Scientist: The target is an antibiotic biosynthesis monooxygenase from Rhodobacterales, possibly just one domain of it. The binder is a 69-residue minibinder built largely of strands. How does it sit at the start?

Target sequence: MRCVTITYEYEGDDMVWVANCEAFINAVGNDPGAAGFSYQVAVADDGITRVHWGRWNSDAVLRHVQAQEYFKTFDAKLRQMADGPLTTITGEMRDHTDDWHARAPDAAYPDPSLPE
Starting binder: GLEVVGIRPSKKPDTWAVFVRVDGVIFADEVPKNEETVDIYGRRYHLEFYRDEDGRLVAESVERLPPSQ

Backbone model:
């Protein structure tokens, strides 16, 4: 399972940022092909730094999401909105607690917190 | 289609925060006051800004533009 963390500074209108992030999150949630892709956004305590965290259970799921117009729109908007460079760190997810949320996982990666 | 549902001043100078609804979903853009184009879903729209009788900023005449080359 792969993951990504993105951080950047944002000094624009807070509700503009919220609206565009919600549009992406909702589009992922409404896309059956994005099952096994999870994504979250946060505002750091400084009120300026934004943190995005994503994970996917397969390369095929990531490729599907990246091919969607909702992803291309969000990616372009994020680059436009950021008030500085994006710091992107990708990695292999080595471990997590059982309270992690996902849409119906890929059969190859069962969620251990869910009953069989 | 696209409906403009709100406009307010941004924290950035000379910039509007523009909120639009597309197929029930809210999107937003920050638009410099000297521009009349927003980019939503990779689609460009021409907006016409004016003030109503109460002095509130509104946008009207939303037209979808061709994709950029």
């Amino acid at each position: 399972m792969r993951c990504v963390t993105i951080t950047y500074e944002y000094e624009g209108d807070d509700m503009v940022w919220v609206a565009n992030c919600e549009a992406f999150i909702n589009a992922v949630g409404n896309d059956p092909g994005a099952a096994g892709f999870s994504y979250q956004v946060a505002v750091a305590d400084d009120g300026i730094t934004r943190v995005h965290w994503g994970r996917w259970n397969s390369d095929a799921v990531l490729r599907h999401v990246q091919a969607q117009e909702y992803f291309k729109t969000f990616d372009a908007k994020l680059r436009q909105m950021a008030d500085g460079p994006l710091t992107t760190i990708t990695g292999e997810m080595r471990d997590h607690t059982d309270d992690w949320h996902a849409r119906a996982p890929d059969a190859a990666y069962p969620d251990p917190s869910l009953p069989e | 289609g696209l409906e403009v549902v709100g406009i307010r001043p941004s924290k950035k100078p000379d910039t509007w925060a523009v909120f639009v609804r597309v197929d029930g979903v809210i999107f937003a853009d920050e638009v410099p006051k000297n521009e009349e184009t927003v980019d939503i879903y990779g689609r460009r729209y021409h907006l016409e800004f004016y003030r109503d009788e109460d002095g509130r900023l509104v946008a009207e005449s939303v037209e979808r533009l061709p994709p950029s080359q």

Colleague: Nowhere we can trust: the model finds no reliable placement for it, so no starting contacts can be listed. Every structure here is modelled, and every verdict on binding comes from a predicted interface, not a measurement. Whether any of these designs really binds is unknown.

Scientist: The first round makes two changes: lysine in place of His46 on strand 5, and arginine in place of Ser61 on strand 6. What did the old residues touch?

Colleague: Nothing we can name, given that unreliable placement. The pair is computed to be favorable, so it becomes the incumbent. Yet neither Lys46 nor Arg61 holds a lasting contact with the target, so the contacts don't explain the gain.

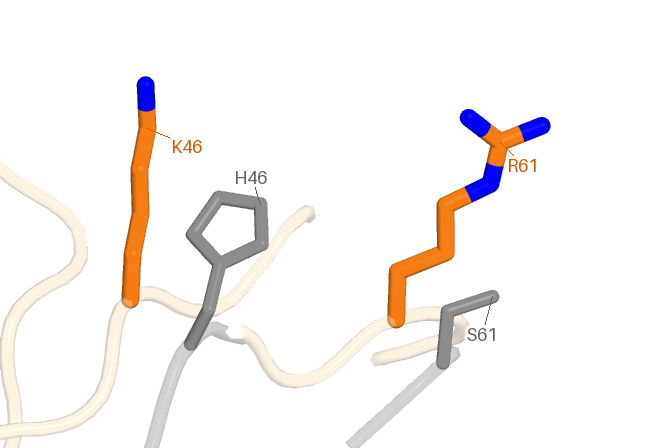
Close-up of lysine in place of His46 and arginine in place of Ser61, with old side chains gray, new ones orange and the target's residues blue; no target residue is close enough to be drawn. In every panel, a dashed line is a polar contact in that particular model; the discussion ignores those that don't recur across predictions.

Scientist: Next, isoleucine in place of Ser10, in a loop, with aspartate in place of Phe27 on strand 3. In the incumbent, Ser10 only grazes the target's Asp13, while Phe27 rests against its Ala23.

Colleague: That round is computed to be strongly unfavorable, and the incumbent stays. The model no longer settles on a placement, so there are no new contacts to read. One inference is that a negative charge suits the nonpolar surface at the target's Ala23 poorly, though the two changes aren't separated.

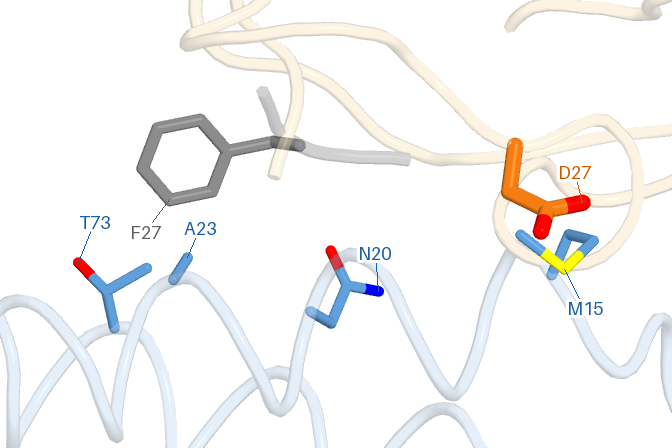
Close-up of aspartate in place of Phe27, laid onto the earlier design's pose, with the target's Met15, Asn20, Ala23 and Thr73.

Scientist: What about leucine in place of Arg8 on strand 1, together with phenylalanine in place of Tyr41 in a loop?

Colleague: Arg8 forms a salt bridge with the target's Asp13, and Tyr41 lies against its Thr73. Replacing both is computed to be unfavorable, so neither is kept. The placement becomes unreliable. Leucine has no charge to offer Asp13, which may be part of the reason; phenylalanine keeps the ring but drops the hydroxyl, and its share is unknown.

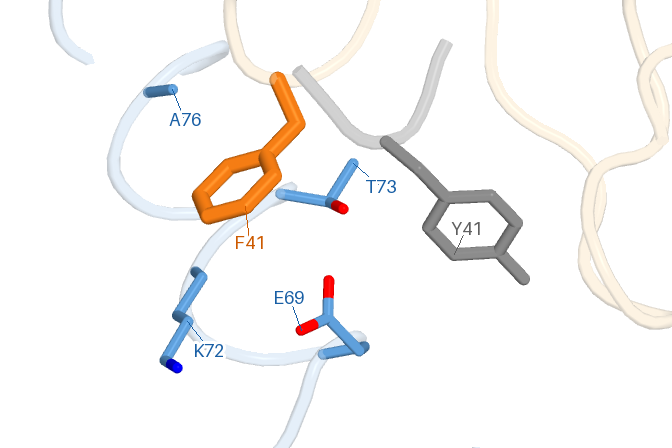
Close-up of phenylalanine in place of Tyr41, with the target's Glu69, Lys72, Thr73 and Ala76.

Scientist: Now glutamate in place of Gly6 on strand 1, and phenylalanine in place of Glu36 on strand 4. Do the old residues reach the target?

Colleague: Neither does so lastingly. Even so, the pair is computed to be strongly favorable, and it becomes the incumbent. The new residues don't reach the target either; the contacts shift elsewhere. The binder's Lys11 side chain now hydrogen-bonds to the backbone of the target's Gly12, Phe27 reaches Thr73, and Glu30 hydrogen-bonds to Tyr10. Asp29 loses a hydrogen bond to Gln80, and Tyr41 its packing against Thr73. Why such distant changes do this, the contacts don't say.

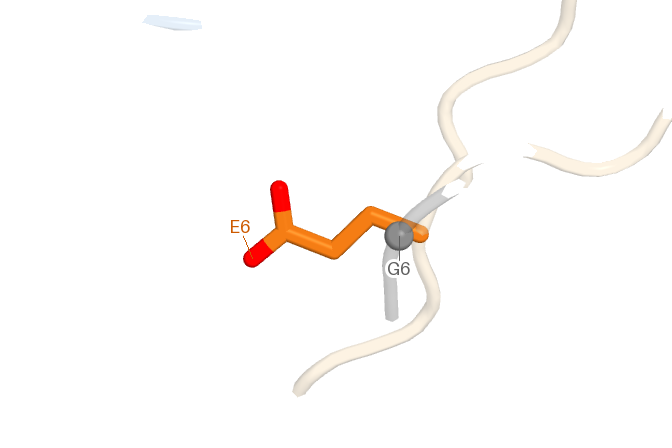
Close-up of glutamate in place of Gly6; no target residue is close enough to be drawn.

Scientist: Then a single change, valine in place of Thr15, in a loop with no lasting contact to the target.

Colleague: On its own, it is computed to be strongly unfavorable, and the incumbent is unchanged. Val15 doesn't touch the target either, but its neighbors shift. Lys11 trades its bond to the Gly12 backbone for a salt bridge with the target's Asp14, and Glu30 lets go of Tyr10 and Asp13. Valine lacks threonine's hydroxyl, but how that leads to these losses isn't clear.

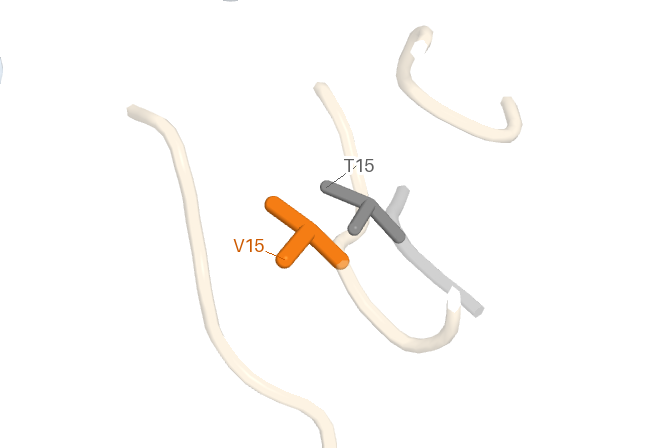
Close-up of valine in place of Thr15, with the old binder laid onto the new pose; no target residue is close enough to be drawn.

Scientist: Leucine in place of Phe19 on strand 2, with glutamine in place of Tyr41. What is at stake?

Colleague: Phe19 sits against the target's Met15 and Val16. Tyr41 lies against Glu69 and Tyr70, and its backbone hydrogen-bonds to Thr73. Changing both is computed to be strongly unfavorable, so the incumbent holds. No dependable placement remains. Both changes remove an aromatic ring from the interface, a plausible cause, but the round can't say which matters more.

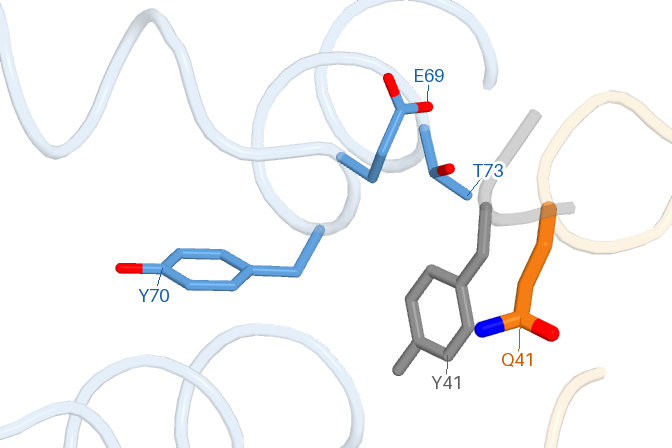
Close-up of glutamine in place of Tyr41, with the target's Glu69, Tyr70 and Thr73.

Scientist: Valine in place of Asp29, on strand 3, alone. Asp29 makes a salt bridge with the target's Lys77.

Colleague: This change is computed to be strongly unfavorable and isn't carried forward. Val29 merely brushes the target's Val16 and Lys77. Arg8 gains packing against Met15, while Glu30 loses its packing against Asp13. The likely reason is charge: valine can't pair with a lysine.

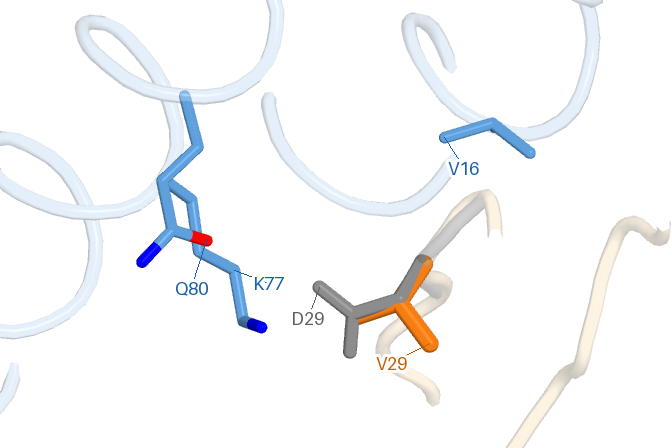
Close-up of valine in place of Asp29, with the target's Val16, Lys77 and Gln80.

Scientist: Aspartate in place of Pro32, in a loop. Does the proline do anything at the interface?

Colleague: It makes no lasting contact. The change is computed to be favorable, and the design carrying it is the new incumbent. Asp32 doesn't reach the target either, so nothing at the interface accounts for the improvement.

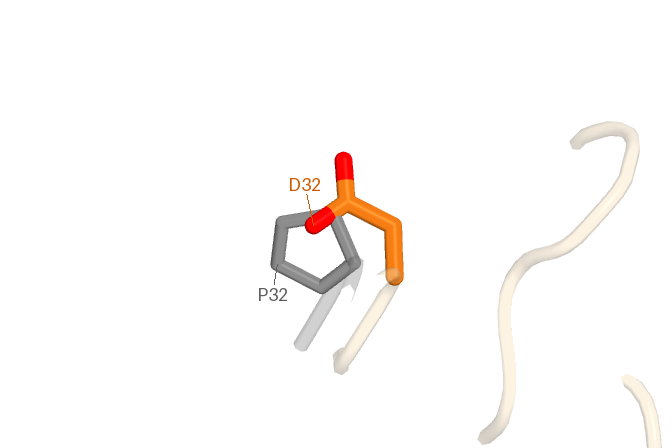
Close-up of aspartate in place of Pro32; no target residue is close enough to be drawn.

Scientist: Lysine in place of Ser10, with histidine in place of Gly42, both in loops. Ser10 grazes the target's Asp13, so lysine looks tempting there.

Colleague: Gly42 contributes too, through a backbone hydrogen bond to the target's Glu69. The pair is computed to be strongly unfavorable, and the incumbent stays. The placement is lost, so any pairing of Lys10 with Asp13 can't be judged. Histidine adds bulk where glycine has no side chain, which may disturb that loop, but the blame can't be assigned.

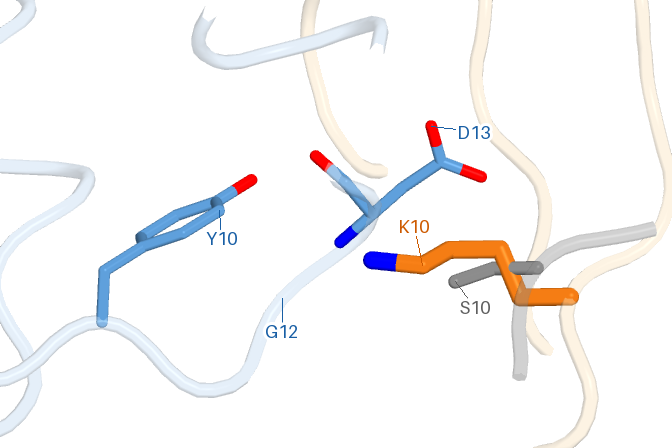
Close-up of lysine in place of Ser10, laid onto the earlier design's pose, with the target's Tyr10, Gly12 and Asp13.

Scientist: Arginine in place of Phe27, by itself. The phenylalanine now rests against the target's Ala23 and Thr73.

Colleague: Computed alone, this change is strongly unfavorable; Phe27 stays. Arg27 just skims Ala23. Phe19 loses Ala19, Val25 loses Ala23, and Lys11 swaps the Gly12 backbone for a salt bridge with Asp14. Like aspartate before it, arginine probably brings a charge to a patch that favors a nonpolar side chain.

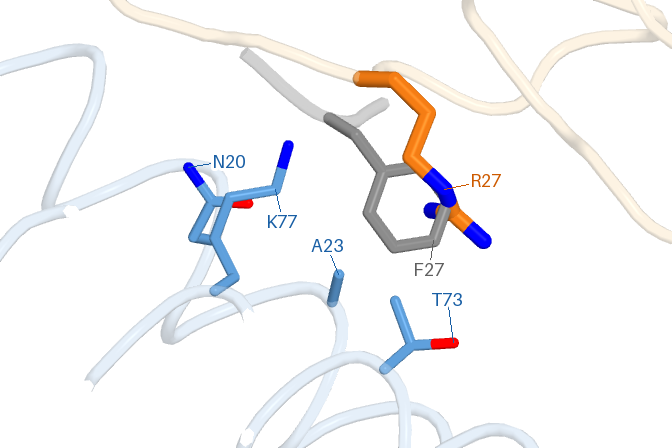
Close-up of arginine in place of Phe27, with the target's Asn20, Ala23, Thr73 and Lys77.

Scientist: Asparagine in place of Ala17 and lysine in place of Phe19, both on strand 2?

Colleague: Ala17 lies against the target's Asp13, and Phe19 against Met15, Val16 and Ala19. Together the changes are computed to be strongly unfavorable, leaving the incumbent in place. The model can't place this version reliably. Lysine's charge is a poor match for the nonpolar residues around Phe19, which may explain part of it; asparagine's effect is not isolated.

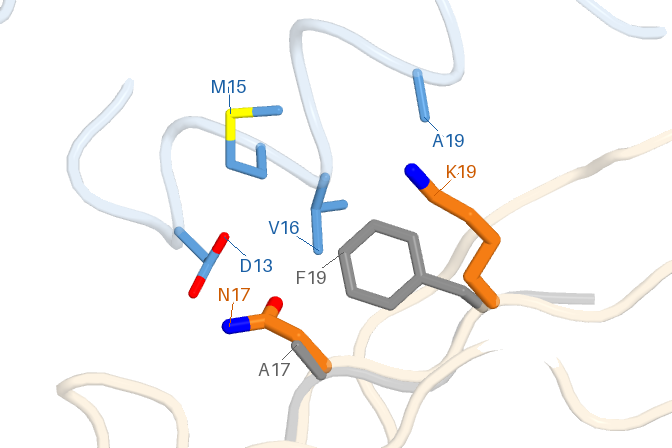
Close-up of lysine in place of Phe19 and asparagine in place of Ala17, laid onto the earlier design's pose, with the target's Asp13, Met15, Val16 and Ala19.

Scientist: Serine in place of Ala28 on strand 3, plus lysine in place of Tyr41. What do those two hold?

Colleague: Ala28 rests against the target's Val16, and its backbone hydrogen-bonds to Asn20. Tyr41 still covers Glu69 and Tyr70, with its backbone bonded to Thr73. The round is computed to be strongly unfavorable, so both residues are restored. Ser28 keeps the old contacts and adds a backbone hydrogen bond to Lys77, whereas Lys41 holds nothing lasting. Val25 and Phe27 both lose Ala23, and Lys11 leaves Gly12 for Asp14. Losing tyrosine's ring looks the likelier cause, but that is only an inference.

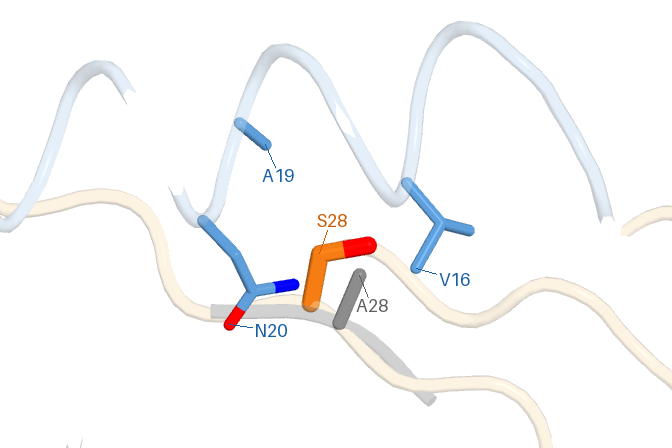
Close-up of serine in place of Ala28, with the target's Val16, Ala19 and Asn20.

Scientist: Lysine in place of Tyr41 again, this time with alanine in place of Arg8, which pairs with the target's Asp13.

Colleague: The combination is computed to be strongly unfavorable, and the incumbent remains. With no trustworthy placement, new contacts can't be read. Alanine removes the positive charge facing Asp13, and lysine removes the ring beside Glu69 and Tyr70; either loss could matter.

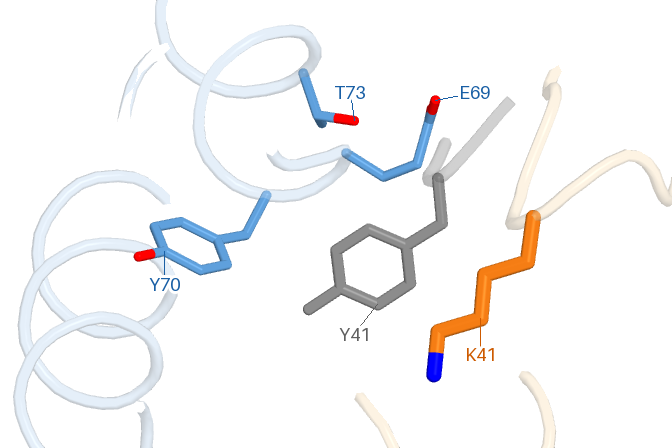
Close-up of lysine in place of Tyr41, with the target's Glu69, Tyr70 and Thr73.

Scientist: Tryptophan in place of Ala28, and asparagine in place of Gly42. Ala28 is against the target's Val16, and both residues make backbone hydrogen bonds, to Asn20 and Glu69 respectively.

Colleague: Both are dropped, since the pair is computed to be strongly unfavorable. The model finds no firm placement. Tryptophan is far larger than alanine and may not fit so close to the target, but asparagine's part is unresolved.

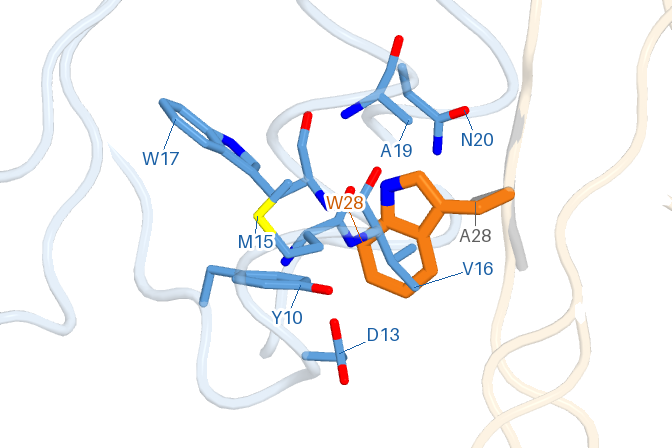
Close-up of tryptophan in place of Ala28, laid onto the earlier design's pose, with the target's Tyr10, Asp13, Met15, Val16, Trp17, Ala19 and Asn20.

Scientist: Methionine in place of Arg8, with nothing else changed?

Colleague: Here the salt bridge to the target's Asp13 is tested alone. The change is computed to be strongly unfavorable, and Arg8 stays. The placement falls apart. Methionine is long but uncharged, so the missing positive charge is the probable reason.

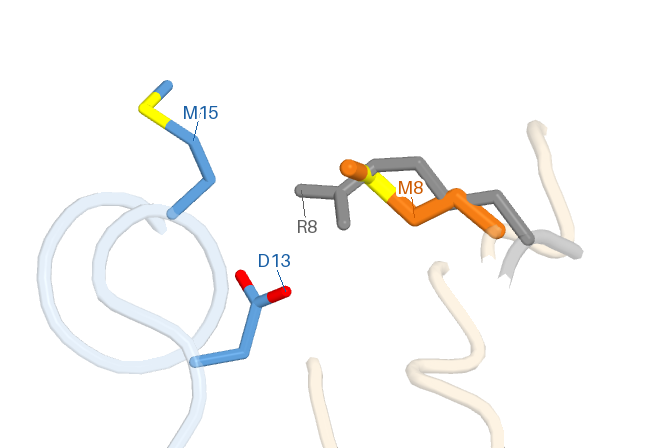
Close-up of methionine in place of Arg8, laid onto the earlier design's pose, with the target's Asp13 and Met15.

Scientist: Serine in place of Arg8, and glutamine in place of Lys11 in the nearby loop?

Colleague: Arg8 pairs with Asp13; the Lys11 side chain hydrogen-bonds to the backbone of the target's Glu11 and Gly12 and lies against Gly12. Changing both is computed to be strongly unfavorable, and the incumbent survives. No reliable placement is left. Two positive charges vanish beside an acidic stretch, which fits the result, though Lys11's own share can't be singled out.

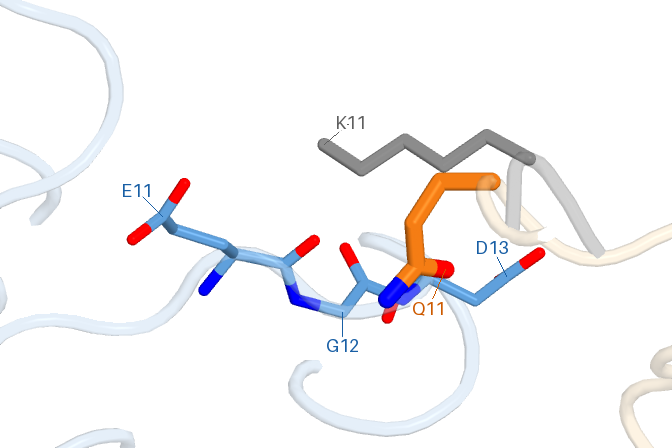
Close-up of glutamine in place of Lys11, laid onto the earlier design's pose, with the target's Glu11, Gly12 and Asp13.

Scientist: Tryptophan in place of Tyr45 on strand 5, and lysine in place of Ala59 on strand 6. Are these at the interface?

Colleague: No, neither has a lasting contact. The pair is computed to be neutral, so the incumbent is kept. Trp45 and Lys59 stay clear of the target too, which fits the lack of effect.

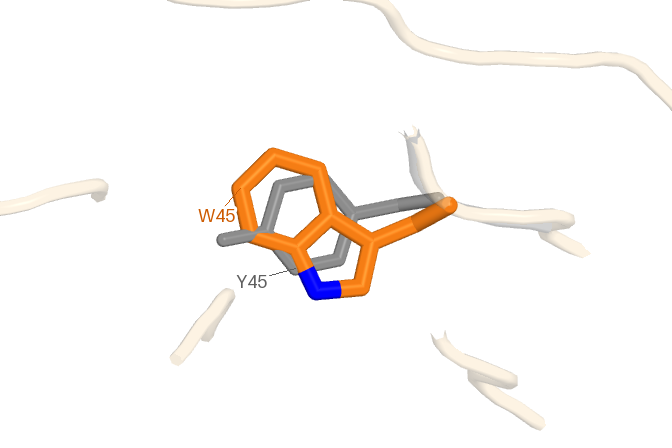
Close-up of tryptophan in place of Tyr45; no target residue is close enough to be drawn.

Scientist: Serine in place of Gly1, which touches nothing lastingly, and alanine in place of Phe19, which covers the target's Met15, Val16 and Ala19.

Colleague: This one is computed to be unfavorable, and the incumbent stands. Ser1 and Ala19 make no lasting contact. Arg8 moves against Met15, and Glu30 ends up near Asp13, where two negative charges should repel. Alanine is probably too small to replace the ring, though the round doesn't strictly isolate it.

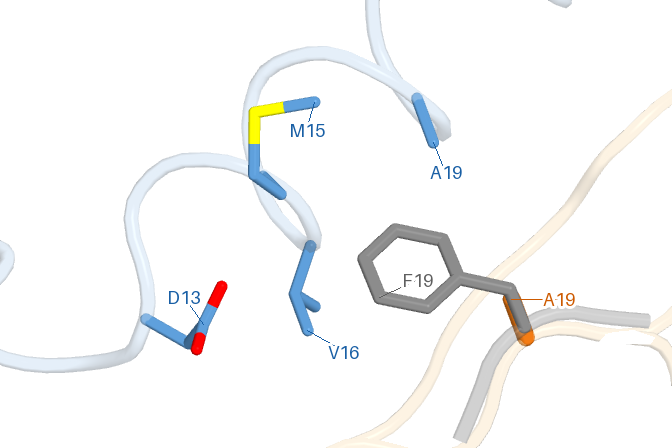
Close-up of alanine in place of Phe19, with the target's Asp13, Met15, Val16 and Ala19.

Scientist: Methionine in place of Phe27, and lysine in place of Glu30, both on strand 3. What does Glu30 do?

Colleague: It lies against the target's Gly12, Asp13 and Val16, and its side chain hydrogen-bonds to the Asp13 backbone. The pair is computed to be strongly unfavorable, so it is not adopted. Met27 keeps Ala23 and Thr73 and adds Lys77, but Lys30 holds nothing lasting. Arg8 gains Met15 and Tyr41 gains Thr73. The loss of Glu30's contacts is the more visible damage, yet methionine isn't cleared.

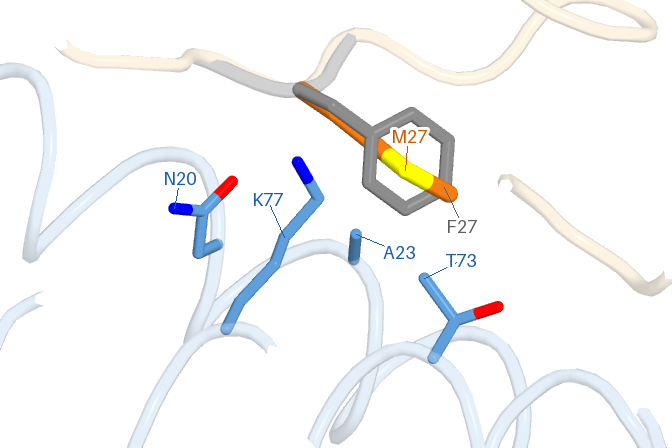
Close-up of methionine in place of Phe27, with the target's Asn20, Ala23, Thr73 and Lys77.

Scientist: So which design stands at the end?

Colleague: The one from the Pro32 round. It carries Glu6, Asp32, Phe36, Lys46 and Arg61, and is computed to be strongly favorable against the start, with a confident predicted interface.

Final binder: GLEVVEIRPSKKPDTWAVFVRVDGVIFADEVDKNEFTVDIYGRRYKLEFYRDEDGRLVAERVERLPPSQ

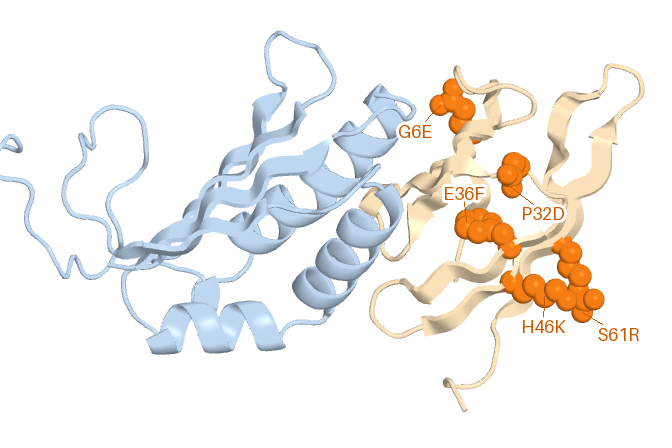
The whole final complex, with the target pale blue, the binder pale orange and the side chains that differ from the start as orange spheres.

Scientist: What does this target want from a binder?

Colleague: The predictions favor charges matched to its own. At position 8 they favor arginine facing the target's Asp13: four uncharged replacements all do worse, one of them alone. At 29 they favor a negative charge for Lys77, also tested alone. Lys11 by the Gly12 backbone, Lys12 in a salt bridge with Asp83, and Glu30 by Asp13 look useful, but 11 and 30 are tested only in pairs and 12 not at all.

Between those charges, the predictions favor nonpolar bulk. Phe27 suits Ala23 and Thr73, and a charge there is best avoided; methionine remains an open question. Phe19 suits Met15, Val16 and Ala19, and leucine, lysine and alanine all fare worse, though always alongside another change. With the same caution, keep Tyr41 by Glu69 and Tyr70, small alanines at 17 and 28, and glycine at 42.

Finally, don't ignore residues away from the interface. Thr15 touches nothing lastingly, yet valine there is predicted to be costly, and all five changes in the final design lie outside the contacts. Why they help remains unexplained.